User: One glutamate on this target is touched by four binder side chains at once, which makes it the most distinctive spot on the site. The target is an outer membrane factor lipoprotein of the NodT family, part of an efflux transporter from Bacteroidota, and the binder is a 73-residue miniprotein.
Target sequence: MNWQKAQDRVYVQAVDQANENFRIVKDKYDNGVADTDDLLEADVQQLQSRINLAIGKANTVEKYYDLLLTNGEINQK
Starting binder sequence: MSKKEKPIAEQLRQYLKNKNEKYGLGFTEEEIEEFSERPARKIVKGYSDYIDNLFGVVLRLLEEVIAKKKAAQ

In silico complex, binder last:
Amino acid sequence: MNWQKAQDRVYVQAVDQANENFRIVKDKYDNGVADTDDLLEADVQQLQSRINLAIGKANTVEKYYDLLLTNGEINQK
Amino acid sequence: MSKKEKPIAEQLRQYLKNKNEKYGLGFTEEEIEEFSERPARKIVKGYSDYIDNLFGVVLRLLEEVIAKKKAAQ
């Protein structure tokens, strides 16, 4: 609960949804109902949601790099 | 690139393109392609360290790309 209070809640919810979807698709695959392409797509979505969460965290660190870039005058004319 | 790697590389490519445009970093299309595809392969081939530390992988990518661009100027 407390780890979901911040602005990260949307990203965490997306990861949880993708994990649940993968579990469902994996169960279907194991029972012969879903094919390997279905399983691959669910696996990819699982990874993509985790990368989005990581990007969200990296964007927080980017604020500090943005300040450094501004102070360092990195744009050259 | 594998069917699993392509969408991950595209996701990272969009991230790099956005930062390149936002900050005027001057990365070429070839640089963006290289710096998105290589981390995507490492993520997909997924040693436990890479899976457990996806934030660190993305952060190092951003830091390396910015540092390399500054050094090339």
Which glutamate is it, and what surrounds it?

Advisor: It is target E62. Binder K19 forms a salt bridge with it, Y23 hydrogen-bonds to it, and L62 packs against it, as do the side chains of K19 and Y23. Nothing here has been measured: the structures and the binding outcomes are all computed. The modelled site is helical. Near E62 lie target Y65 and D66; further along come A54, I55, K57 and A58, then L47, Q48 and I51, and finally L40, D43 and V44. Binder helices 1 and 3 make nearly all the contacts.

User: You said four side chains, or did I miscount?

Advisor: The starting model shows three: K19, Y23 and L62. Three is the number to use.

User: Then take K3L+I8A+K69R as the first design. What do the old residues do, and what happens?

Advisor: On helix 1, K3 pairs with target D37 and lies against L40, while I8 packs against L47, Q48 and I51. K69, on helix 3, has no steady contact. Predicted binding is much reduced, so the starting design remains the parent. The model gives no dependable pose, and the contacts cannot say which substitution is responsible.

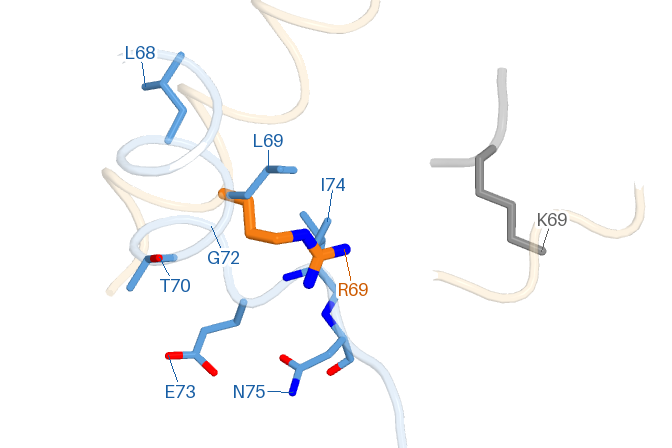
K69R modelled onto the parent's pose near target L69 and E73, with the old side chain gray, the new one orange and the target blue. In every panel, a dashed line is a polar contact in that particular model; some don't hold up in repeat predictions, and the text doesn't count them.

User: Next is P7V+I8A+I51N. P7 packs against target V44 and its backbone hydrogen-bonds to Q48; I8 is as before; I51, in a loop, makes a backbone hydrogen bond to R50. Does I8A fare differently in this company?

Advisor: It does: predicted binding is much improved, and this design becomes the parent. V7 packs against V44 and Q48, A8 only grazes I51, and N51 has no steady contact. Elsewhere, K4 and Y47 now reach L47, and Y47 also reaches R50, though K3 loses its salt bridge with D37. Perhaps the new packing at L47 helps, but the three substitutions cannot be separated.

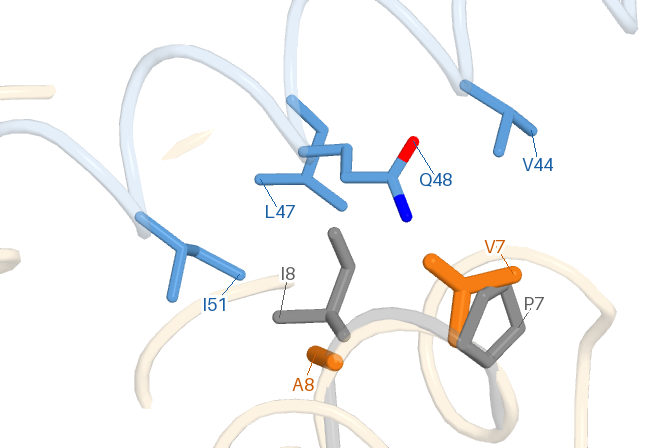
I8A and P7V beside target V44, L47, Q48 and I51.

User: What about Q11F+K19H+F55L+V58A?

Advisor: Q11, on helix 1, hydrogen-bonds to the backbone of target Q48 and to N52, and packs against Q48 and I51. K19 hydrogen-bonds to N59 and pairs with E62. On helix 3, F55 covers A54 and K57, and V58 meets A54 and I55. Predicted binding is much reduced; the parent stays. No reliable pose emerges. One likely contributor is that phenylalanine's side chain cannot make the hydrogen bonds of Q11.

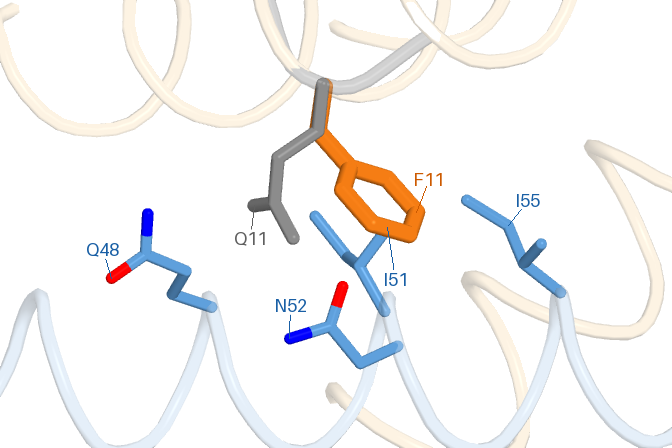
Q11F modelled onto the parent's pose near target Q48, I51 and N52.

User: Now A8G+Y47A+V58Y+I66P. A8 has its slight contact with target I51, Y47 on helix 2 packs against L47 and R50, V58 against A54 and I55, and I66 on helix 3 against Y65.

Advisor: This design falls far behind the parent, with predicted binding much reduced, and is dropped. The model cannot place it with any certainty. Proline tends to disrupt helices, so I66P is a plausible part of the problem, but three other substitutions come with it.

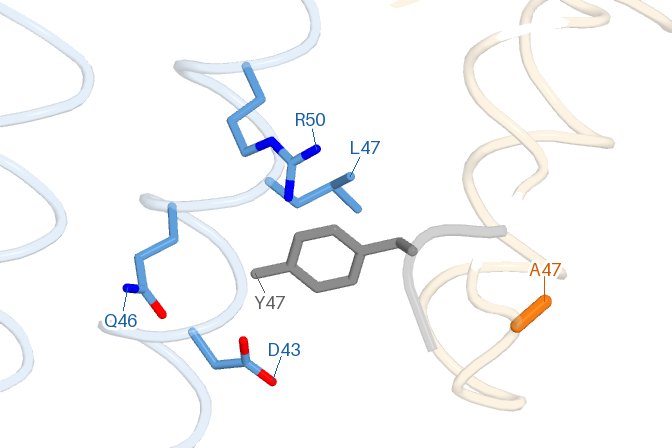
Y47A modelled onto the parent's pose near target D43, L47 and R50.

User: And K4Y+K19N+N51Y+K70Y?

Advisor: K4, on helix 1, pairs with target D43 and packs against it and L47; K19 holds N59 and E62. N51 is free of steady contacts, and K70, late in helix 3, only brushes target L69. Predicted binding is again much reduced, and the parent is kept. There is no trustworthy pose to read. Tyrosine and asparagine lack lysine's positive charge, so losing the pairings with D43 and E62 may contribute.

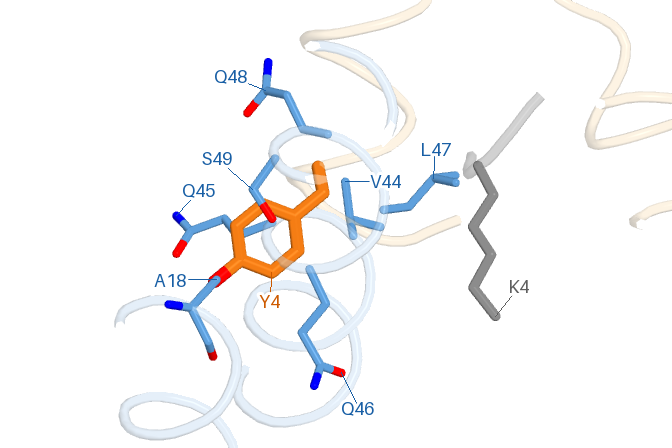
K4Y modelled onto the parent's pose near target V44, L47 and Q48.

User: Try Y15H+F55Y+L62Y+K69Q. Y15, on helix 1, packs against target I55. F55 covers A54 and K57, L62 sits against A58, V61 and E62, and K69 now pairs with both E62 and D66.

Advisor: Predicted binding is much reduced, and the parent is unchanged. The pose is too uncertain to show new contacts. Glutamine is neutral, so it cannot replace K69's salt bridges; that may matter, alongside the three aromatic positions and L62 changing together.

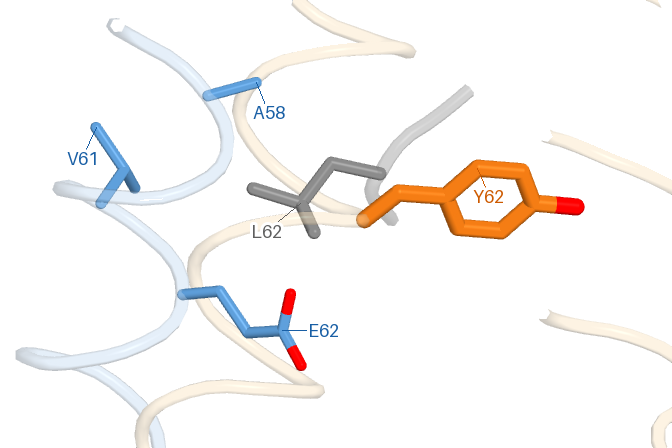
L62Y modelled onto the parent's pose near target A58, V61 and E62.

User: F35L+Y50G+V57Y+K69R changes mostly residues away from the target, doesn't it?

Advisor: Yes. F35 on helix 2, Y50 in the loop and V57 on helix 3 have no steady target contact; only K69 does, through E62 and D66. Predicted binding is improved, and this design becomes the parent. R69 keeps both salt bridges, as its positive charge allows. Binder K3 also gains a salt bridge with target E41, Y47 packs against D43, and F55 adds A58. Those gains may explain the result, but which substitution brings them is unclear.

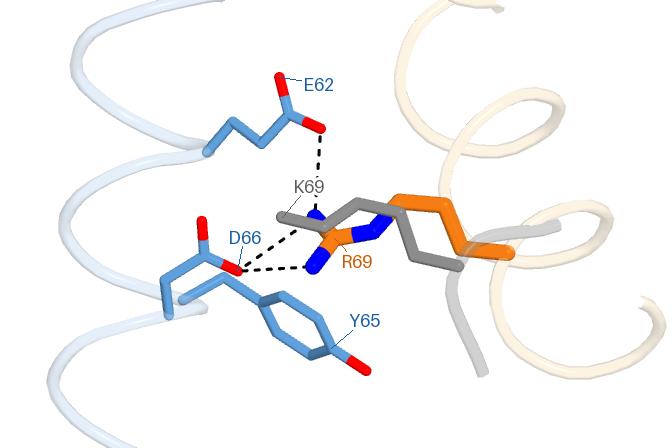
K69R beside target E62, Y65 and D66.

User: Next, I43Q+F55K+L62K. What is at stake?

Advisor: Nonpolar packing. I43, on helix 2, touches target I51; F55 covers A54, K57 and A58; L62 covers A58, V61 and E62. Predicted binding is much reduced, so the parent stays, and the pose is unreliable. A likely reason is charge: K55 would put a second positive side chain near target K57.

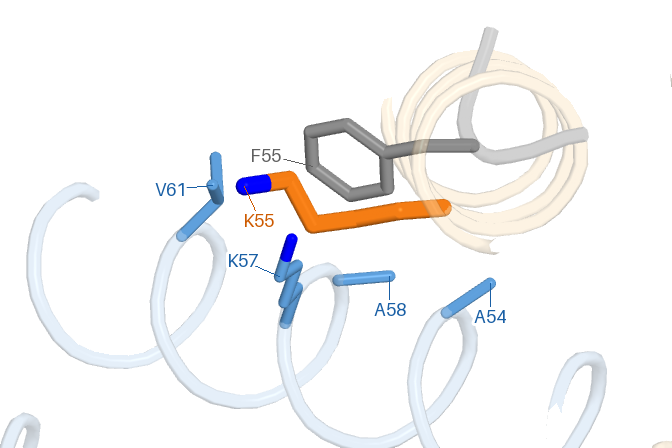
F55K modelled onto the parent's pose near target A54, K57 and A58.

User: V58F+L62S+R69Y goes the other way at one position, enlarging V58 where it meets target A54 and I55. L62 loses bulk beside A58, V61 and E62, and R69 gives up its charge beside E62 and D66.

Advisor: Predicted binding is reduced, though less drastically than in the previous design, and the parent is kept. F58 retains A54 and I55 and adds I51, yet S62 has only slight contact with A58 and E62, Y69 has none that is steady, and F55 loses A58. The small, polar serine probably covers the nonpolar patch less well.

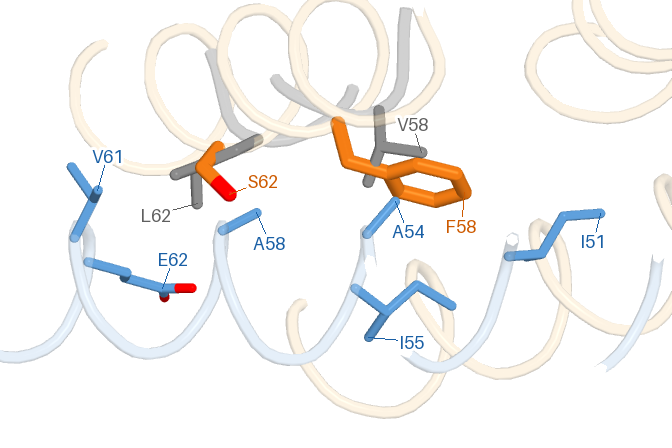
V58F and L62S beside target I51, A54, A58 and E62.

User: L12M+L62V+I66L swaps one nonpolar residue for another throughout. Is that gentler?

Advisor: L12, on helix 1, has only a light touch on target I51; L62 covers A58, V61 and E62; I66 packs against Y65. Even so, predicted binding is much reduced, and the parent stands. The model offers no dependable pose, and the known contacts do not explain so large a loss from such similar side chains.

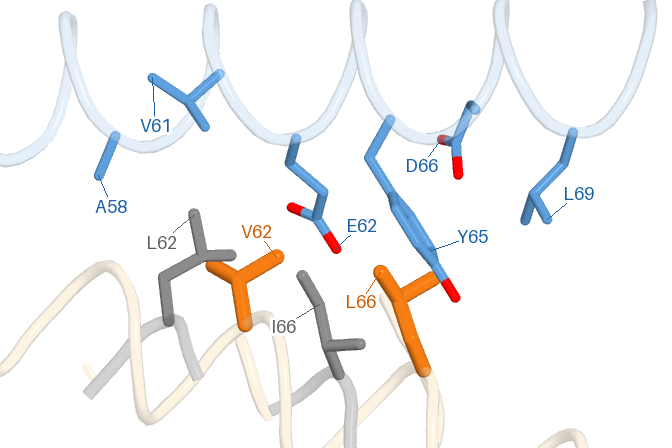
L62V and I66L modelled onto the parent's pose near target A58, V61 and Y65.

User: Then K4N+V58F+L62V+R69Y. The old K4 pairs with target D43 and packs against L47, V58 meets A54 and I55, L62 covers A58, V61 and E62, and R69 pairs with E62 and D66.

Advisor: Predicted binding is much reduced; the parent remains. This time the contacts can be read. N4 hydrogen-bonds to D43 and still reaches L47, and F58 keeps its neighbors. V62 keeps only A58, and Y69 turns to target L69. Y15 gains A58 and E62, but Y23 loses E62 and K3 loses L40. Uncharged Y69 cannot form R69's salt bridges, a probable part of the loss.

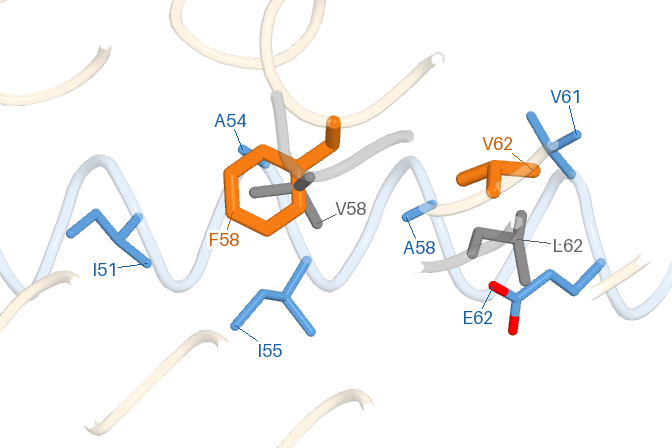
V58F and L62V beside target I51, A54, A58 and V61.

User: V7P+A8I+N51I+R69K restores four residues of the starting binder. Does the parent need the newer ones?

Advisor: V7 packs against target V44 and Q48, A8 lightly meets L47 and I51, N51 has no steady contact, and R69 pairs with E62 and D66. With all four reversed, predicted binding is much reduced, and the parent is retained. The pose is not dependable. Isoleucine is bulkier than alanine, so position 8 may be crowded, but this design does not isolate it.

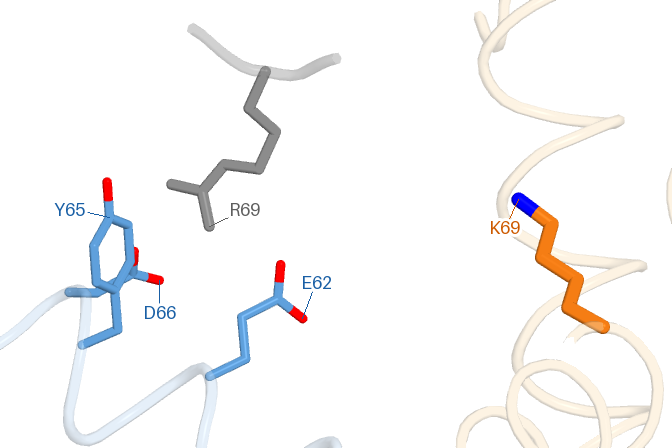
R69K modelled onto the parent's pose near target E62, Y65 and D66.

User: K19L+R41E+L62I+R69K?

Advisor: K19 holds target N59 and E62, L62 covers A58, V61 and E62, and R69 pairs with E62 and D66; R41, on helix 2, has no steady contact. Predicted binding is reduced, so the parent is kept. L19 has just a faint contact with E62, I62 shifts to Y65, and K69 makes no steady contact. K22 does pair with E62, and Y47 reaches Q46, but K3 loses E41. Leucine's lack of charge probably costs something at position 19.

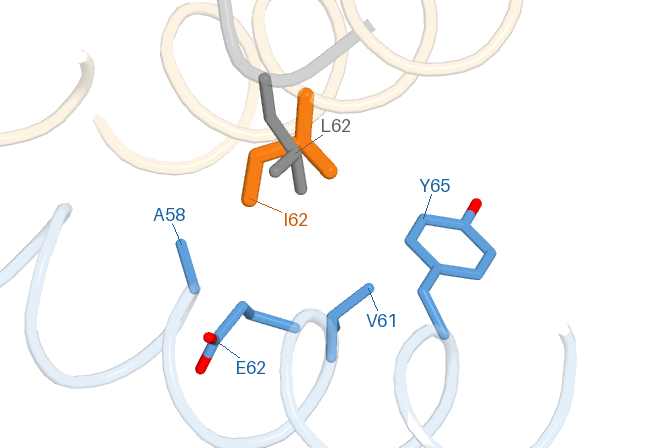
L62I beside target A58, V61, E62 and Y65.

User: Consider Y23F+F55L+V58T+R69M. Y23, on helix 1, hydrogen-bonds to target E62 and packs against it. F55 covers A54, K57 and A58, V58 meets A54 and I55, and R69 has its two salt bridges.

Advisor: Predicted binding is much reduced, leaving the parent in place. No firm pose results. Phenylalanine lacks tyrosine's hydroxyl, so Y23F removes the means of hydrogen bonding to E62; that may be one cause among four.

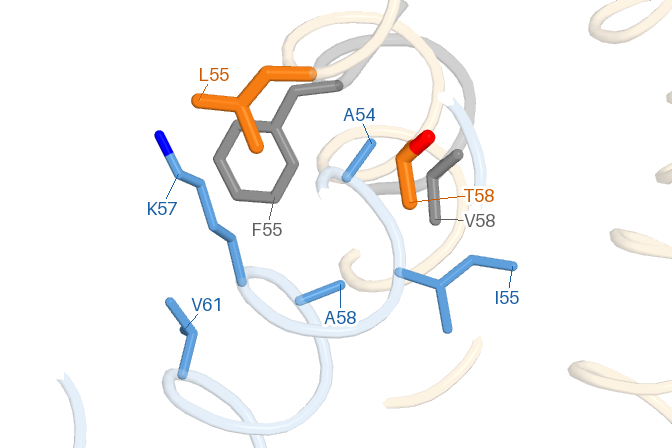
F55L and V58T near target A54, I55, K57 and A58.

User: What does K3A+A8I+K19P+K70L do?

Advisor: K3 packs against target L40 and V44 and pairs with E41. A8 lightly meets L47 and I51, K19 holds N59 and E62, and K70 just grazes Y65. Predicted binding is much reduced, and the parent carries on. The model finds no trustworthy arrangement. Proline in the middle of helix 1 is a likely source of trouble, though not an isolated one.

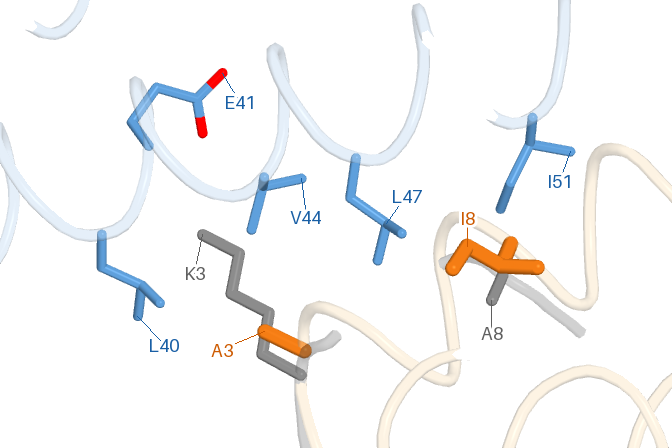
A8I and K3A modelled onto the parent's pose near target L40, E41, L47 and I51.

User: K3L returns with A8N+L54F. L54, at the start of helix 3, packs against target R50 and I51; K3 and A8 have the contacts just described.

Advisor: Predicted binding is much reduced, and the parent holds. The pose is again uncertain. Asparagine would bring a polar group near L47 and I51, a possible reason, but L54F and K3L are not ruled out by this design.

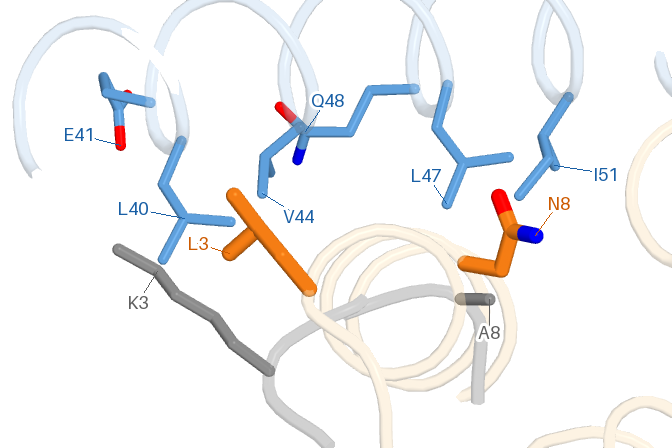
K3L and A8N modelled onto the parent's pose near target L40, E41, L47 and I51.

User: Does K3R+Y15Q+L62R do better, since K3R keeps the charge?

Advisor: The parent's K3 meets target L40, V44 and E41, Y15 packs against I55, and L62 covers A58, V61 and E62. Predicted binding is much reduced, so the parent remains. The binder adopts a different pose: R3 has no steady contact, Q15 still meets I55, and R62 packs against Y65. A charged arginine probably suits the nonpolar surface at A58 and V61 poorly.

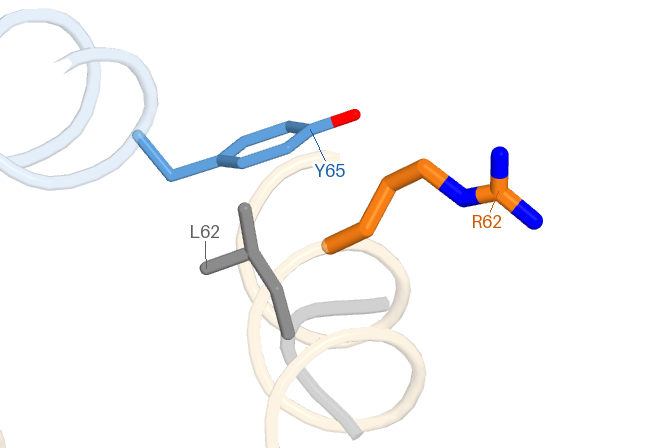
L62R beside target Y65, with the old binder laid onto the new pose.

User: K3L+S48E+G56P tests leucine once more. K3 is the only one of the three old residues with steady target contacts: L40, V44 and E41.

Advisor: Predicted binding is about unchanged, and the parent is kept. L3 still packs against L40 but loses V44 and the salt bridge with E41. E48 on helix 2 and P56 on helix 3 make no steady contact. Y47 gains Q46, while L54 loses I51. Leucine's nonpolar contact with L40 may offset the lost charge pairing.

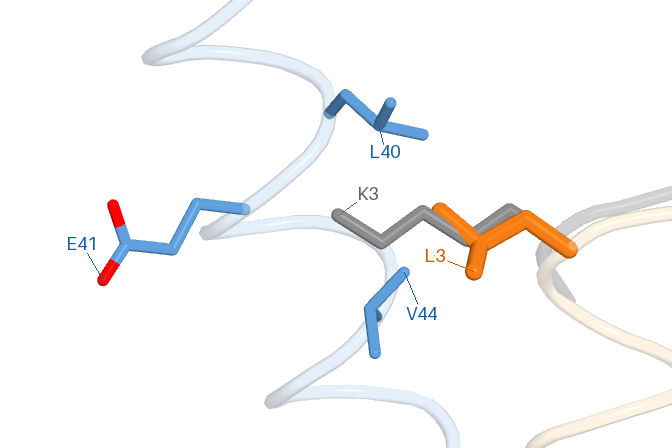
K3L beside target L40, E41 and V44.

User: And K4W+Q11R+D52E+F55V?

Advisor: K4 pairs with target D43 and packs against L47. Q11 hydrogen-bonds to N52 and the backbone of Q48, and packs against Q48 and I51. D52, in the loop, has a slight contact with R50, and F55 covers A54, K57 and A58. Predicted binding is much reduced; the parent is not replaced. No dependable pose appears. Tryptophan has no charge to pair with D43, which may be part of the loss.

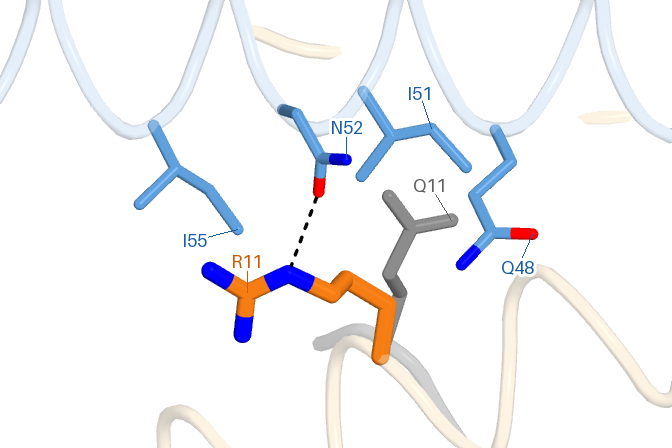
Q11R near target Q48, I51, N52 and I55.

User: Which design is best overall, then?

Advisor: The parent that carries P7V+I8A+I51N and F35L+Y50G+V57Y+K69R. Its predicted binding is much improved over the starting design.
Best binder sequence: MSKKEKVAAEQLRQYLKNKNEKYGLGFTEEEIEELSERPARKIVKGYSDGNDNLFGYVLRLLEEVIAKRKAAQ

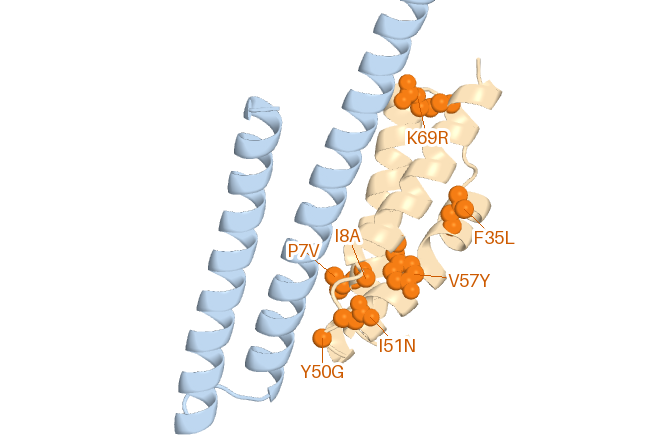
The whole complex, with the target pale blue, the binder pale orange and the side chains that differ from the start shown as orange spheres.

User: What does this target want from a binder?

Advisor: The predictions favor a nonpolar stripe flanked by positive charge. On helix 3, F55, V58 and L62 cover target A54, I55, A58 and V61, with L54 and I66 at either end. Every design that changes F55 or L62 loses predicted binding, even with similar nonpolar residues, but always alongside other substitutions. Lysine or arginine at 62 looks especially unsuitable for that surface.

Around the stripe, the predictions favor K4 facing D43, K19 facing N59 and E62, and R69 facing E62 and D66. Neutral replacements at these positions appear only in weaker designs. At position 69, lysine can also form the salt bridges, so arginine's own advantage is unproven. Position 3 is more forgiving: leucine is tolerated in one design, though it appears in two poor ones.

Polar side chains matter too. Q11 serves Q48 and N52, Y23 serves E62, and Y47 serves D43 and Q46; none has a successful replacement here. At position 8, alanine belongs to both improved parents, while glycine, asparagine and a return to isoleucine all occur in weaker designs. Proline within the contacting helices is best avoided at 19 and 66, with the usual doubt: those substitutions were never tested alone.